Designing an antibody Fv against a Psychrobacter RelE/ParE family toxin

The target is a type II toxin-antitoxin system toxin of the RelE/ParE family, from an unclassified Psychrobacter. The site spans a helical face and the neighbouring strand, mixing hydrophobic side chains with acidic and polar ones.

Target sequence: MSFRLLISEQAEQDMIELAHWYESQQVGLGNRFIDELENTFKIIQNTPQIYVVVYRDVRRGLLRKFPVMVLYLIDNHTIQVIAIMHASRNPLRWQDRVDV

Starting Fv: VH: QVQLQQSGPELVRPGASVKISCKASGYTNIDGKMNWVKQRPGQGLEWIGWINTDSGDTKYNEKFKGKATLTVDKSSSTAFMQLSSLTSEDSAVYFCATNGLIKRLYWGQGTTVTVSS VL: DIVMTQAAFSNPVTLGTSASISCRSSKSLVSDKGYSNLYWYLQRPGQSPQLLIYRGSLLMSGVPDRFSGSGSGTDFALRISRVEAEDVGVYYCGQGLDDSFTFGTGTKLELK

The predicted pose of the binder on its target:
């Protein structure tokens, strides 16, 4: 059973920026990045609590073949993706997306 | 890999209705929307609208409001489009196309609807 | 509504030479970061449209790297560096801004 997955506007922009950056490194690499991101989302949808909480209920998933993390919340039957960034990024780059 | 399988060709009379289907497989629909597109013989592509296969929410091109009705069966991952009050102007190939991430579209094979008297 | 404009025919091309297909939108399709909400499709006779390029320049799997997308703002081009016979067909540009799609009228690529 899969949860509904919603991608925030900021996380969608993160995906676009990363895809184009990878494409600039090698033709077709952006599309392969999106493929691996879809695989990671499938894992999260099937087992939402598979990744550990790292900040205020935010969970941190990692792509298998790219040094990229997916940051998400679980709310009811919905997964909310809030950020997609290189895994070495400073946490301050995304924590304000969940600060109220 | 994403595969979209549409129902077979339809031959129908003017004034009738028709319902065509699009089943997704090989891909978990991740917040994806199923689009429907019309193409009349020798002409371009017209966007009809989309349905969110999880929520059931819809958005229609104004031109097709009242003509097309989009529904989904969540348990079978099958989207449907019903066309009502058919005229010869509705004779076309109809495609479904799913929104992948960042609108990386995947297209079905098309369903031919022929309206003849 | 966003209007996507294409010429009905390209200039005929010789096999192995380059081709360019233009698309113009009535509204800017480019984000703050310069990335385009612009798509390119090829439709061969009797077939469904094939997505070639999405989000301006991202190349779909299985599409040869002789295809590329460029442009900014309202003016866009699809380039084919070495035209092959399998490239013959109608090319559509499309946009997906505001959770809707509009398509250009299509440009037929013809061989000399």
């Amino acid at each position: 059973m899969s949860f509904r997955l919603l991608i925030s506007e900021q996380a969608e922009q993160d995906m676009i920026e990363l895809a184009h950056w990878y494409e600039s490194q090698q033709v077709g690499l952006g599309n392969r990045f999106i493929d691996e991101l879809e695989n990671t989302f499938k894992i999260i949808q099937n087992t939402p609590q598979i990744y550990v909480v790292v900040y205020r209920d935010v969970r941190r998933g990692l792509l298998r073949k790219f040094p990229v993390m997916v940051l998400y919340l679980i709310d009811n039957h919905t997964i909310q993706v809030i950020a997609i960034m290189h895994a070495s990024r400073n946490p301050l780059r995304w924590q304000d997306r969940v600060d109220v | 890999q994403v595969q979209l399988q549409q129902s077979g060709p339809e031959l129908v009379r003017p004034g009738a209705s028709v319902k065509i289907s699009c089943k997704a497989s090989g891909y978990t629909n991740i917040d994806g929307k199923m689009n429907w597109v019309k193409q009349r013989p020798g002409q371009g592509l017209e966007w009809i609208g989309w349905i969110n296969t999880d929520s059931g929410d819809t958005k229609y091109n104004e031109k097709f409001k009242g003509k097309a009705t989009l529904t989904v069966d969540k348990s079978s991952s099958t989207a449907f489009m019903q066309l009502s009050s058919l005229t010869s102007e509705d004779s076309a190939v109809y495609f479904c196309a799913t929104n992948g991430l960042i609108k990386r579209l995947y297209w079905g094979q098309g369903t031919t609807v022929t309206v003849s008297s | 509504d966003i209007v996507m404009t294409q010429a009905a025919f390209s200039n005929p091309v010789t096999l192995g030479t380059s081709a360019s297909i233009s698309c113009r939108s009535s509204k800017s399709l480019v984000s703050d970061k310069g990335y385009s909400n612009l798509y390119w499709y090829l439709q061969r006779p009797g077939q469904s449209p094939q997505l070639l390029i999405y989000r301006g320049s991202l190349l779909m799997s299985g599409v040869p790297d002789r295809f590329s997308g460029s442009g900014s703002g309202t003016d866009f081009a699809l380039r084919i560096s070495r035209v092959e016979a399998e490239d013959v067909g109608v090319y559509y540009c499309g946009q997906g801004l505001d959770d809707s799609f509009t398509f250009g009228t299509g440009t037929k690529l013809e061989l000399k």

Numbering is sequential along each chain, not a standard antibody scheme. All structures and binding effects here are computed, not measured. Each variant is built on the running best and compared with it.

1. The variant combines heavy-chain asparagine 29 to tryptophan, heavy-chain leucine 101 to valine and light-chain arginine 55 to tyrosine; predicted binding rises. Heavy-chain residue 101 leaves the target's helical patch around Met15, Ile34 and Phe41 for Leu5 and Ile7 on the strand. Light-chain Tyr55 gives up arginine's salt bridge to target Glu12 but keeps the Ile16 and His20 contacts, while heavy-chain Trp29 finds no stable partner. Credit cannot be divided yet, and all three mutations carry forward.

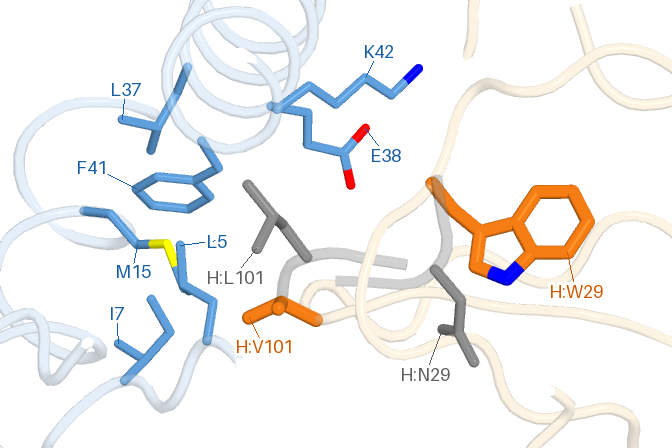
Heavy-chain leucine 101 to valine and asparagine 29 to tryptophan near target Leu5, Ile7 and Phe41, with old side chains gray, new ones orange and target residues blue. Only one of the repeated predictions is pictured each time, with dashes for its possible hydrogen bonds; the text follows the consensus of the predictions, so the two can differ.

2. With heavy-chain isoleucine 30 to serine, light-chain serine 31 to asparagine and light-chain serine 61 to asparagine, the binder is predicted to hold the target about as firmly. Heavy-chain residue 30 stops touching target Lys42 and Gln45, and light-chain residue 31 loses its hydrogen bond to target Gln13. Light-chain Asn61 adds one to target Asp35, so gains may offset losses. The running best stays.

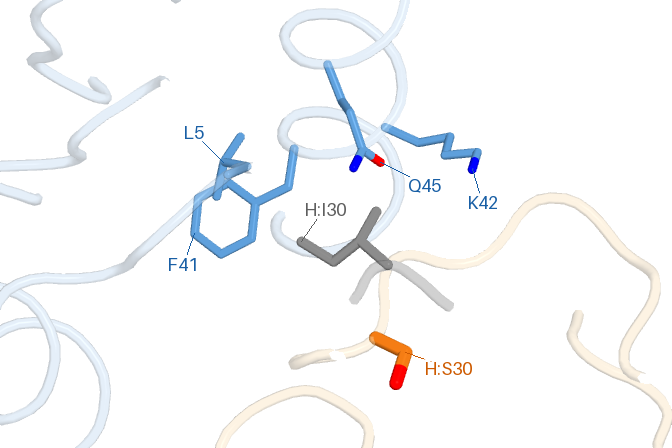
Heavy-chain isoleucine 30 to serine, with target Phe41, Lys42 and Gln45.

3. The light-chain leucine 58 to isoleucine variant is a better predicted binder than the running best. This CDR-L2 residue still rests against target Ala19, His20 and Glu23, and now also reaches Gly30 and Asn31. Moving the side-chain branch nearer the backbone seems to fit the space better. The mutation is kept.

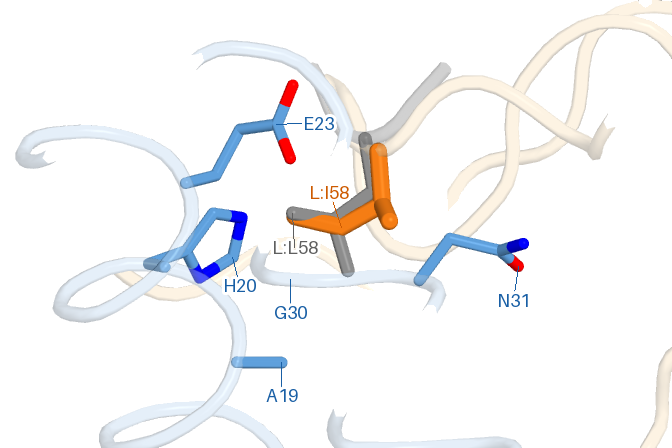
Light-chain leucine 58 to isoleucine among target Ala19, His20, Glu23, Gly30 and Asn31.

4. Once heavy-chain isoleucine 102 to valine, heavy-chain arginine 104 to leucine and light-chain serine 36 to asparagine are introduced, the modelled interaction weakens sharply. Heavy-chain Ile102 covers target Met15, Ile34, Glu38 and Phe41, whereas the shorter valine only grazes Ile34. Leucine cannot replace heavy-chain Arg104's salt bridges to target Asp35 and Glu38 or its hydrogen bond to Asn31. Either CDR-H3 loss could be responsible.

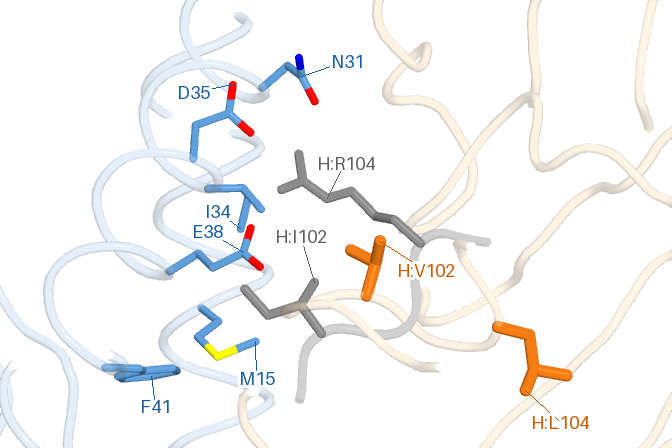
Heavy-chain isoleucine 102 to valine and arginine 104 to leucine, with target Met15, Ile34, Asp35, Glu38 and Phe41.

5. Given heavy-chain glycine 100 to asparagine, light-chain serine 36 to asparagine and light-chain glycine 96 to alanine, the model expects improved binding. Heavy-chain Asn100 hydrogen-bonds to target Glu38, where glycine offers no side chain. In CDR-H1, Trp29 gains contact with target Phe41, and Asp31 bonds to target Gln45 and the Leu5 backbone. Light-chain Asn36 only brushes the target and light-chain Ala96 has no lasting contact, though either might help indirectly. All three join the running best.

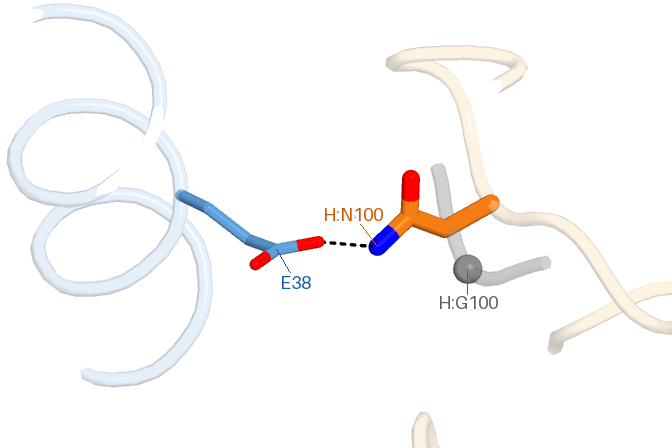
Heavy-chain glycine 100 to asparagine beside target Glu38.

6. The variant with heavy-chain isoleucine 30 to valine, light-chain asparagine 37 to phenylalanine and light-chain tyrosine 55 to asparagine behaves as a badly compromised binder in the model. Light-chain Phe37 gains packing on target Ile16, but light-chain Asn55 loses the ring's contacts with Ile16 and Ile34. The pose shifts, heavy-chain residue 30 leaves target Ser2 and Gln45, and heavy-chain Asp31 loses its hydrogen bonds. Removing the ring is a plausible cause, though it is not isolated.

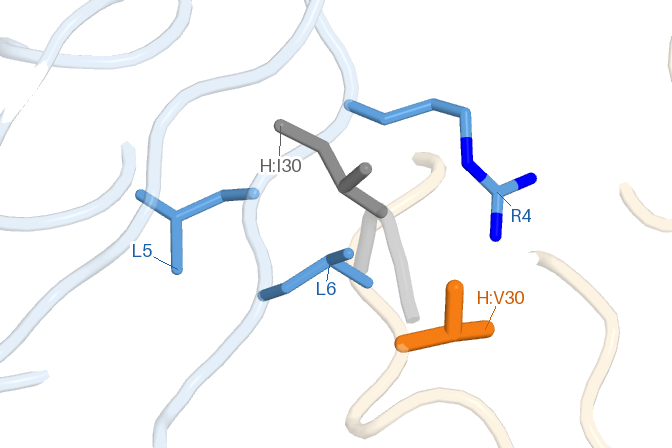
Heavy-chain isoleucine 30 to valine near target Arg4, Leu5 and Leu6, with the old binder laid onto the new pose.

7. This variant combines heavy-chain aspartate 31 to asparagine, light-chain tyrosine 55 to arginine and light-chain isoleucine 58 to leucine; binding drops steeply, per the model. No reliable pose emerges, so new contacts cannot be read. The light-chain mutations restore starting residues on the helical face, while the heavy-chain one removes a charge beside target Arg4.

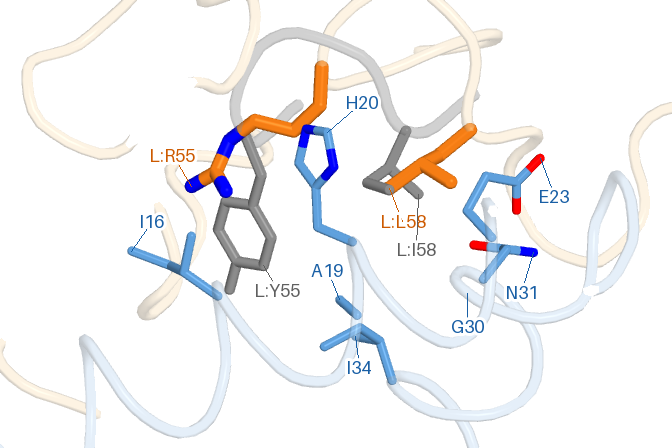
Light-chain isoleucine 58 to leucine and tyrosine 55 to arginine, with target Ile16, His20, Glu23 and Ile34.

8. With heavy-chain aspartate 57 to tryptophan, light-chain tyrosine 54 to lysine and light-chain tyrosine 55 to phenylalanine, the predicted hold is far weaker. The model cannot place the binder with confidence. Light-chain Tyr54, a framework residue, normally hydrogen-bonds to target Asn31 and leans on Ile34, and a flexible, charged lysine is probably a poor substitute. This combination cannot tell us whether phenylalanine alone would serve next door.

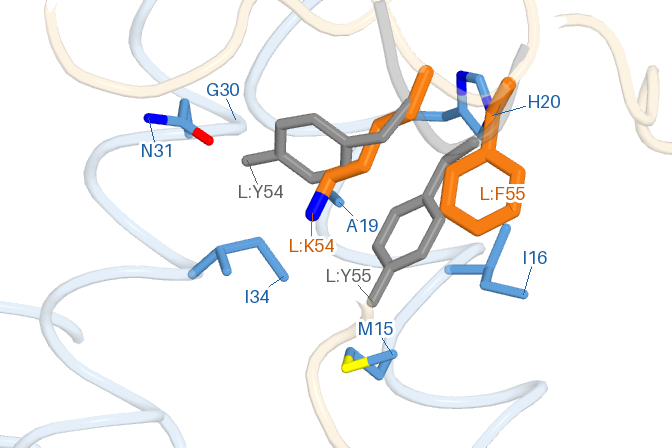
Light-chain tyrosine 55 to phenylalanine and tyrosine 54 to lysine, with target Ile16, His20, Asn31 and Ile34.

9. The variant carrying heavy-chain tyrosine 27 to histidine, heavy-chain isoleucine 102 to tyrosine and light-chain isoleucine 58 to arginine is a far worse predicted binder. Its pose is uncertain. Heavy-chain Tyr27 has no stable contact to lose, but both isoleucines sit against the target, where a bulky ring or a long charged chain may not fit.

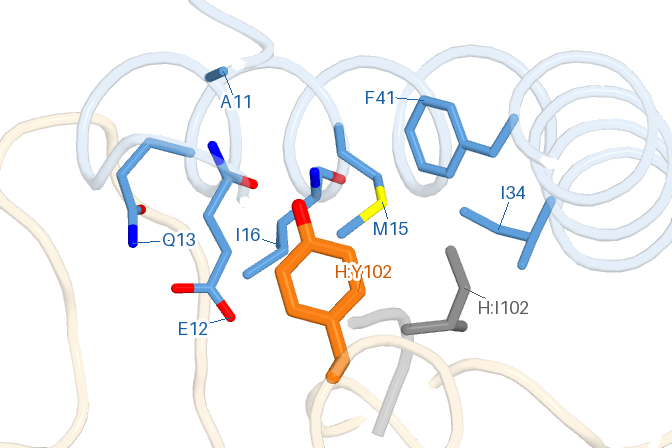
Heavy-chain isoleucine 102 to tyrosine near target Met15, Ile34 and Phe41, with the variant laid onto the earlier design's pose.

10. Once heavy-chain tyrosine 27 to tryptophan, heavy-chain lysine 103 to arginine and light-chain asparagine 37 to serine go in, the computed interaction weakens greatly. Heavy-chain Lys103 pairs with target Glu12, and arginine fails to keep that salt bridge despite having the same charge. Heavy-chain Trp27 only skims target Lys42 and Gln45, light-chain Ser37 makes no lasting contact, and heavy-chain Asp31 lets go of the strand. The cost may be shared.

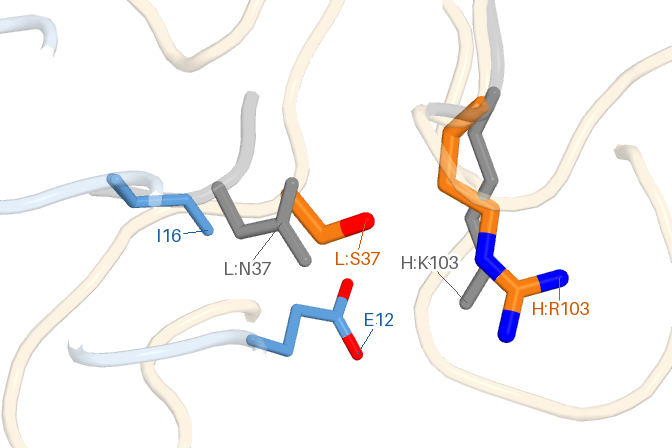
Heavy-chain lysine 103 to arginine and light-chain asparagine 37 to serine, with target Glu12 and Ile16.

11. Given light-chain tyrosine 54 to valine, tyrosine 55 to isoleucine and isoleucine 58 to leucine, the model expects diminished binding. Light-chain Val54 cannot make the hydrogen bond to target Asn31, and the former tyrosine positions lose target Ile16 and Ile34 as the pose moves. Light-chain Leu58 gains contact with target Gly30, but hydrophobic character alone apparently does not replace the rings.

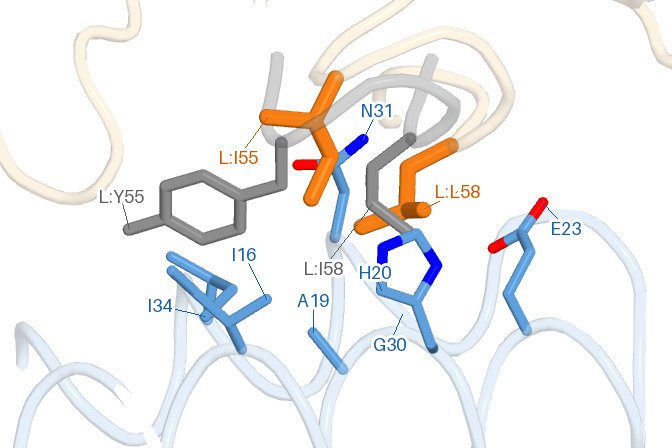
Light-chain isoleucine 58 to leucine and tyrosine 55 to isoleucine, with target Ile16, His20, Gly30 and Ile34.

12. The heavy-chain aspartate 31 to glutamate variant behaves, in the model, as roughly equivalent to the running best. The longer side chain gives up the contact with target Arg4 and the hydrogen bonds to Gln45 and the Leu5 backbone. Those interactions therefore look dispensable, although a new contact between light-chain Tyr55 and target Ala19 may compensate. Aspartate stays.

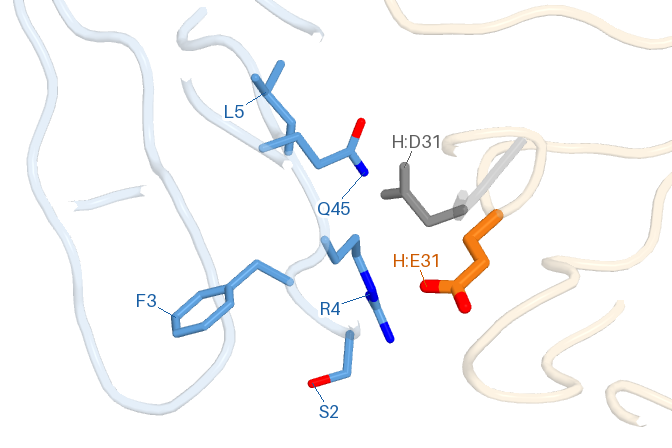
Heavy-chain aspartate 31 to glutamate near target Arg4, Leu5 and Gln45.

13. Here heavy-chain aspartate 31 to glutamate comes with light-chain tyrosine 55 to glycine and light-chain methionine 60 to leucine; predicted binding falls sharply. Glycine strips away the packing on target Ile16 and Ile34, and the altered pose puts heavy-chain Glu31 near the like-charged target Glu12. Since the glutamate is tolerated alone and light-chain residue 60 is marginal either way, the missing ring is the likeliest cause.

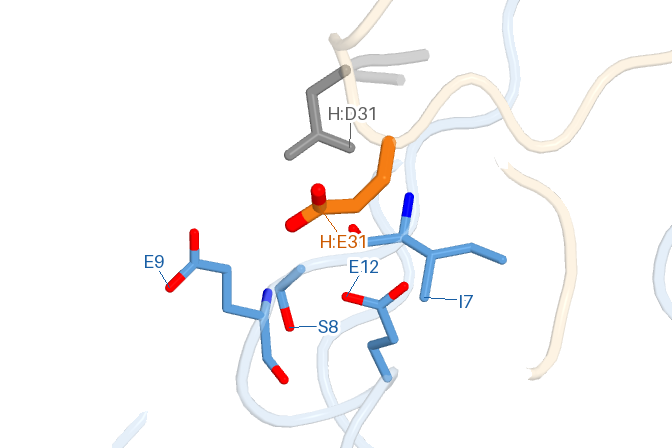
Heavy-chain aspartate 31 to glutamate near target Ile7, Glu9 and Glu12, with the old binder laid onto the new pose.

14. With light-chain tyrosine 55 to arginine alone, the binder is expected to hold the target far less firmly. No dependable pose remains. Although arginine pairs with target Glu12 in the starting design, the present interface seems to need a ring against Ile16 and Ile34. This mutation could by itself account for variant 7.

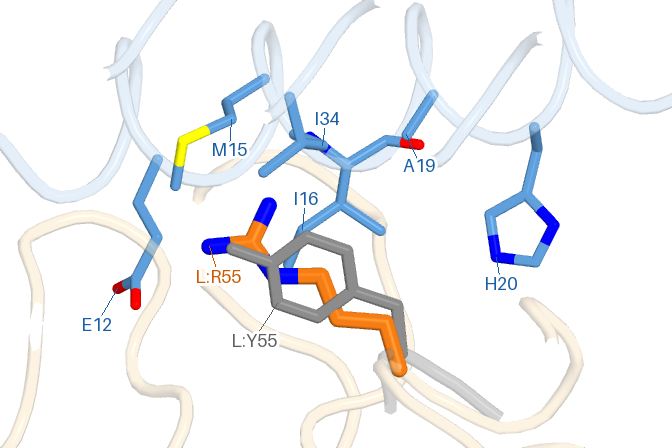
Light-chain tyrosine 55 to arginine near target Glu12, Ile16, His20 and Ile34, with the variant laid onto the earlier design's pose.

15. The light-chain isoleucine 58 to serine variant is a much worse predicted binder than the running best. The model finds no convincing placement. A small polar side chain presumably cannot fill the space among target Ala19, His20, Glu23 and Asn31.

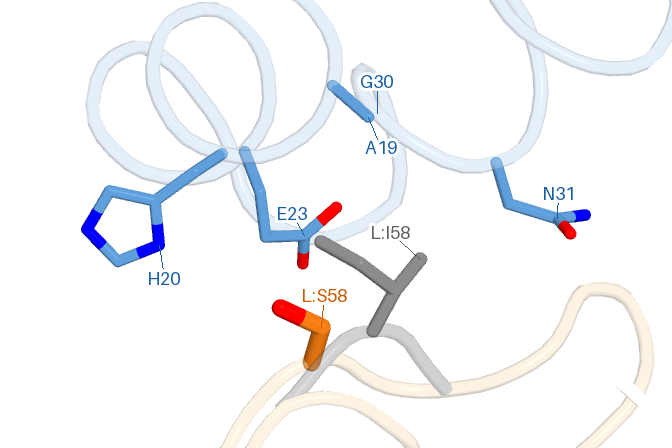
Light-chain isoleucine 58 to serine, with target Ala19, His20, Glu23 and Asn31.

16. Once heavy-chain arginine 104 to asparagine, light-chain serine 31 to threonine and light-chain leucine 59 to glutamate are introduced, the modelled interaction weakens greatly. Neutral, shorter heavy-chain Asn104 loses the links to target Asn31, Asp35 and Glu38. Light-chain Thr31 touches target Gln13 and Ile16 without serine's hydrogen bond, and light-chain Glu59 adds a backbone hydrogen bond to target Asn31. As in variant 4, the lost salt bridges are a leading suspect.

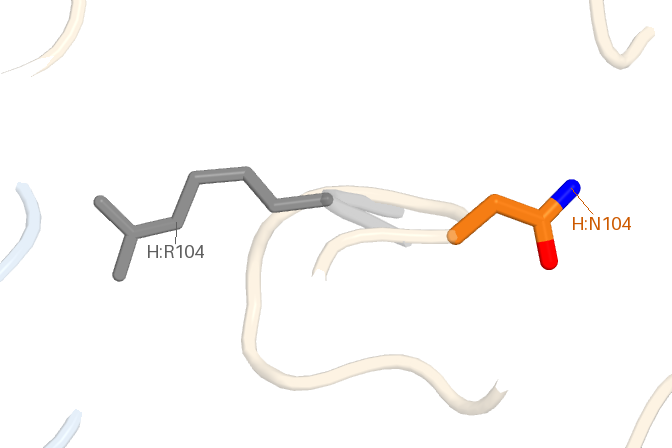
Heavy-chain arginine 104 to asparagine, with the old binder laid onto the new pose and no target residue close enough to draw.

17. Given heavy-chain valine 101 to leucine, the model expects greatly diminished binding. Both residues touch target Leu5, Ile7 and Phe41, and the only contact lost is light-chain Ser31's hydrogen bond to target Gln13. The contacts do not explain so large a drop; valine's compact shape may simply suit the loop better.

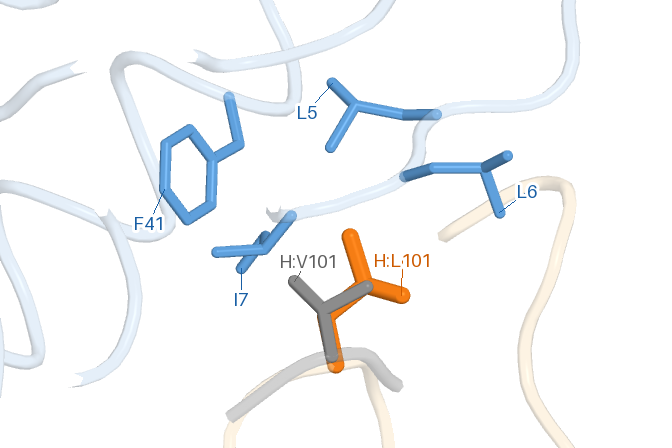
Heavy-chain valine 101 to leucine against target Leu5, Ile7 and Phe41.

18. The variant with heavy-chain isoleucine 102 to methionine, heavy-chain arginine 104 to histidine and light-chain tyrosine 54 to arginine behaves as a severely compromised binder in the model. No trustworthy pose results. Methionine changes the shape facing the target's hydrophobic patch, histidine is short and mostly neutral for pairing with target Asp35 and Glu38, and arginine removes a ring beside target Ile34. Any could contribute.

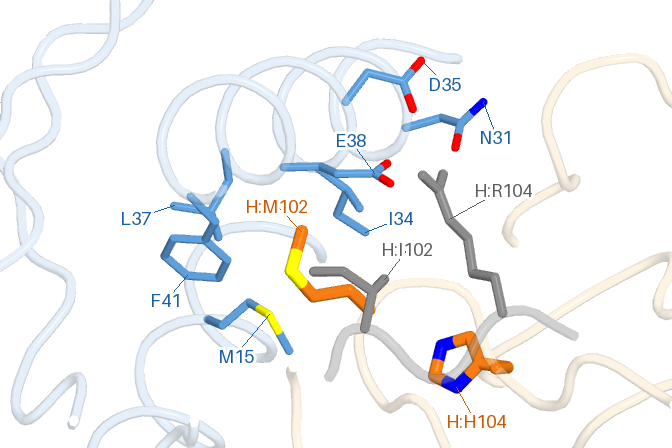
Heavy-chain isoleucine 102 to methionine and arginine 104 to histidine, with target Met15, Ile34, Asp35, Glu38 and Phe41.

The overall best is variant 5, which includes the mutations from variants 1 and 3. It has a confidently modelled interface and is predicted to bind far better than the start.

Final Fv: VH: QVQLQQSGPELVRPGASVKISCKASGYTWIDGKMNWVKQRPGQGLEWIGWINTDSGDTKYNEKFKGKATLTVDKSSSTAFMQLSSLTSEDSAVYFCATNNVIKRLYWGQGTTVTVSS VL: DIVMTQAAFSNPVTLGTSASISCRSSKSLVSDKGYNNLYWYLQRPGQSPQLLIYYGSILMSGVPDRFSGSGSGTDFALRISRVEAEDVGVYYCGQALDDSFTFGTGTKLELK

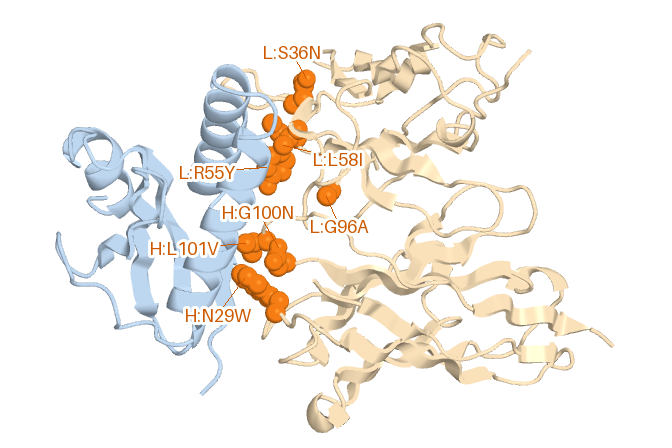
The whole final complex, target pale blue and binder pale orange, with side chains that differ from the start as orange spheres.

The predictions favor closely fitted hydrophobic residues flanked by complementary charges. The clearest preferences, each tested alone, are heavy-chain Val101 against target Leu5, Ile7 and Phe41, light-chain Tyr55 over target Ile16 and Ile34, and light-chain Ile58 beside target Ala19 and His20.

Combined mutations give less direct support for heavy-chain Ile102 on target Met15, Ile34 and Phe41, and for light-chain Tyr54 at target Asn31. They also favor answering the target's acids, with heavy-chain Lys103 at Glu12, heavy-chain Arg104 at Asp35 and Glu38, and heavy-chain Asn100 as a hydrogen-bond donor to Glu38. Heavy-chain Trp29 adds packing around target Phe41, while heavy-chain positions 30 and 31 appear more forgiving.

The predictions argue against removing the light-chain tyrosine rings, putting a small polar residue at light-chain 58, or neutralizing heavy-chain 104. Even conservative swaps need checking, since leucine fares worse than valine at heavy-chain 101 and worse than isoleucine at light-chain 58.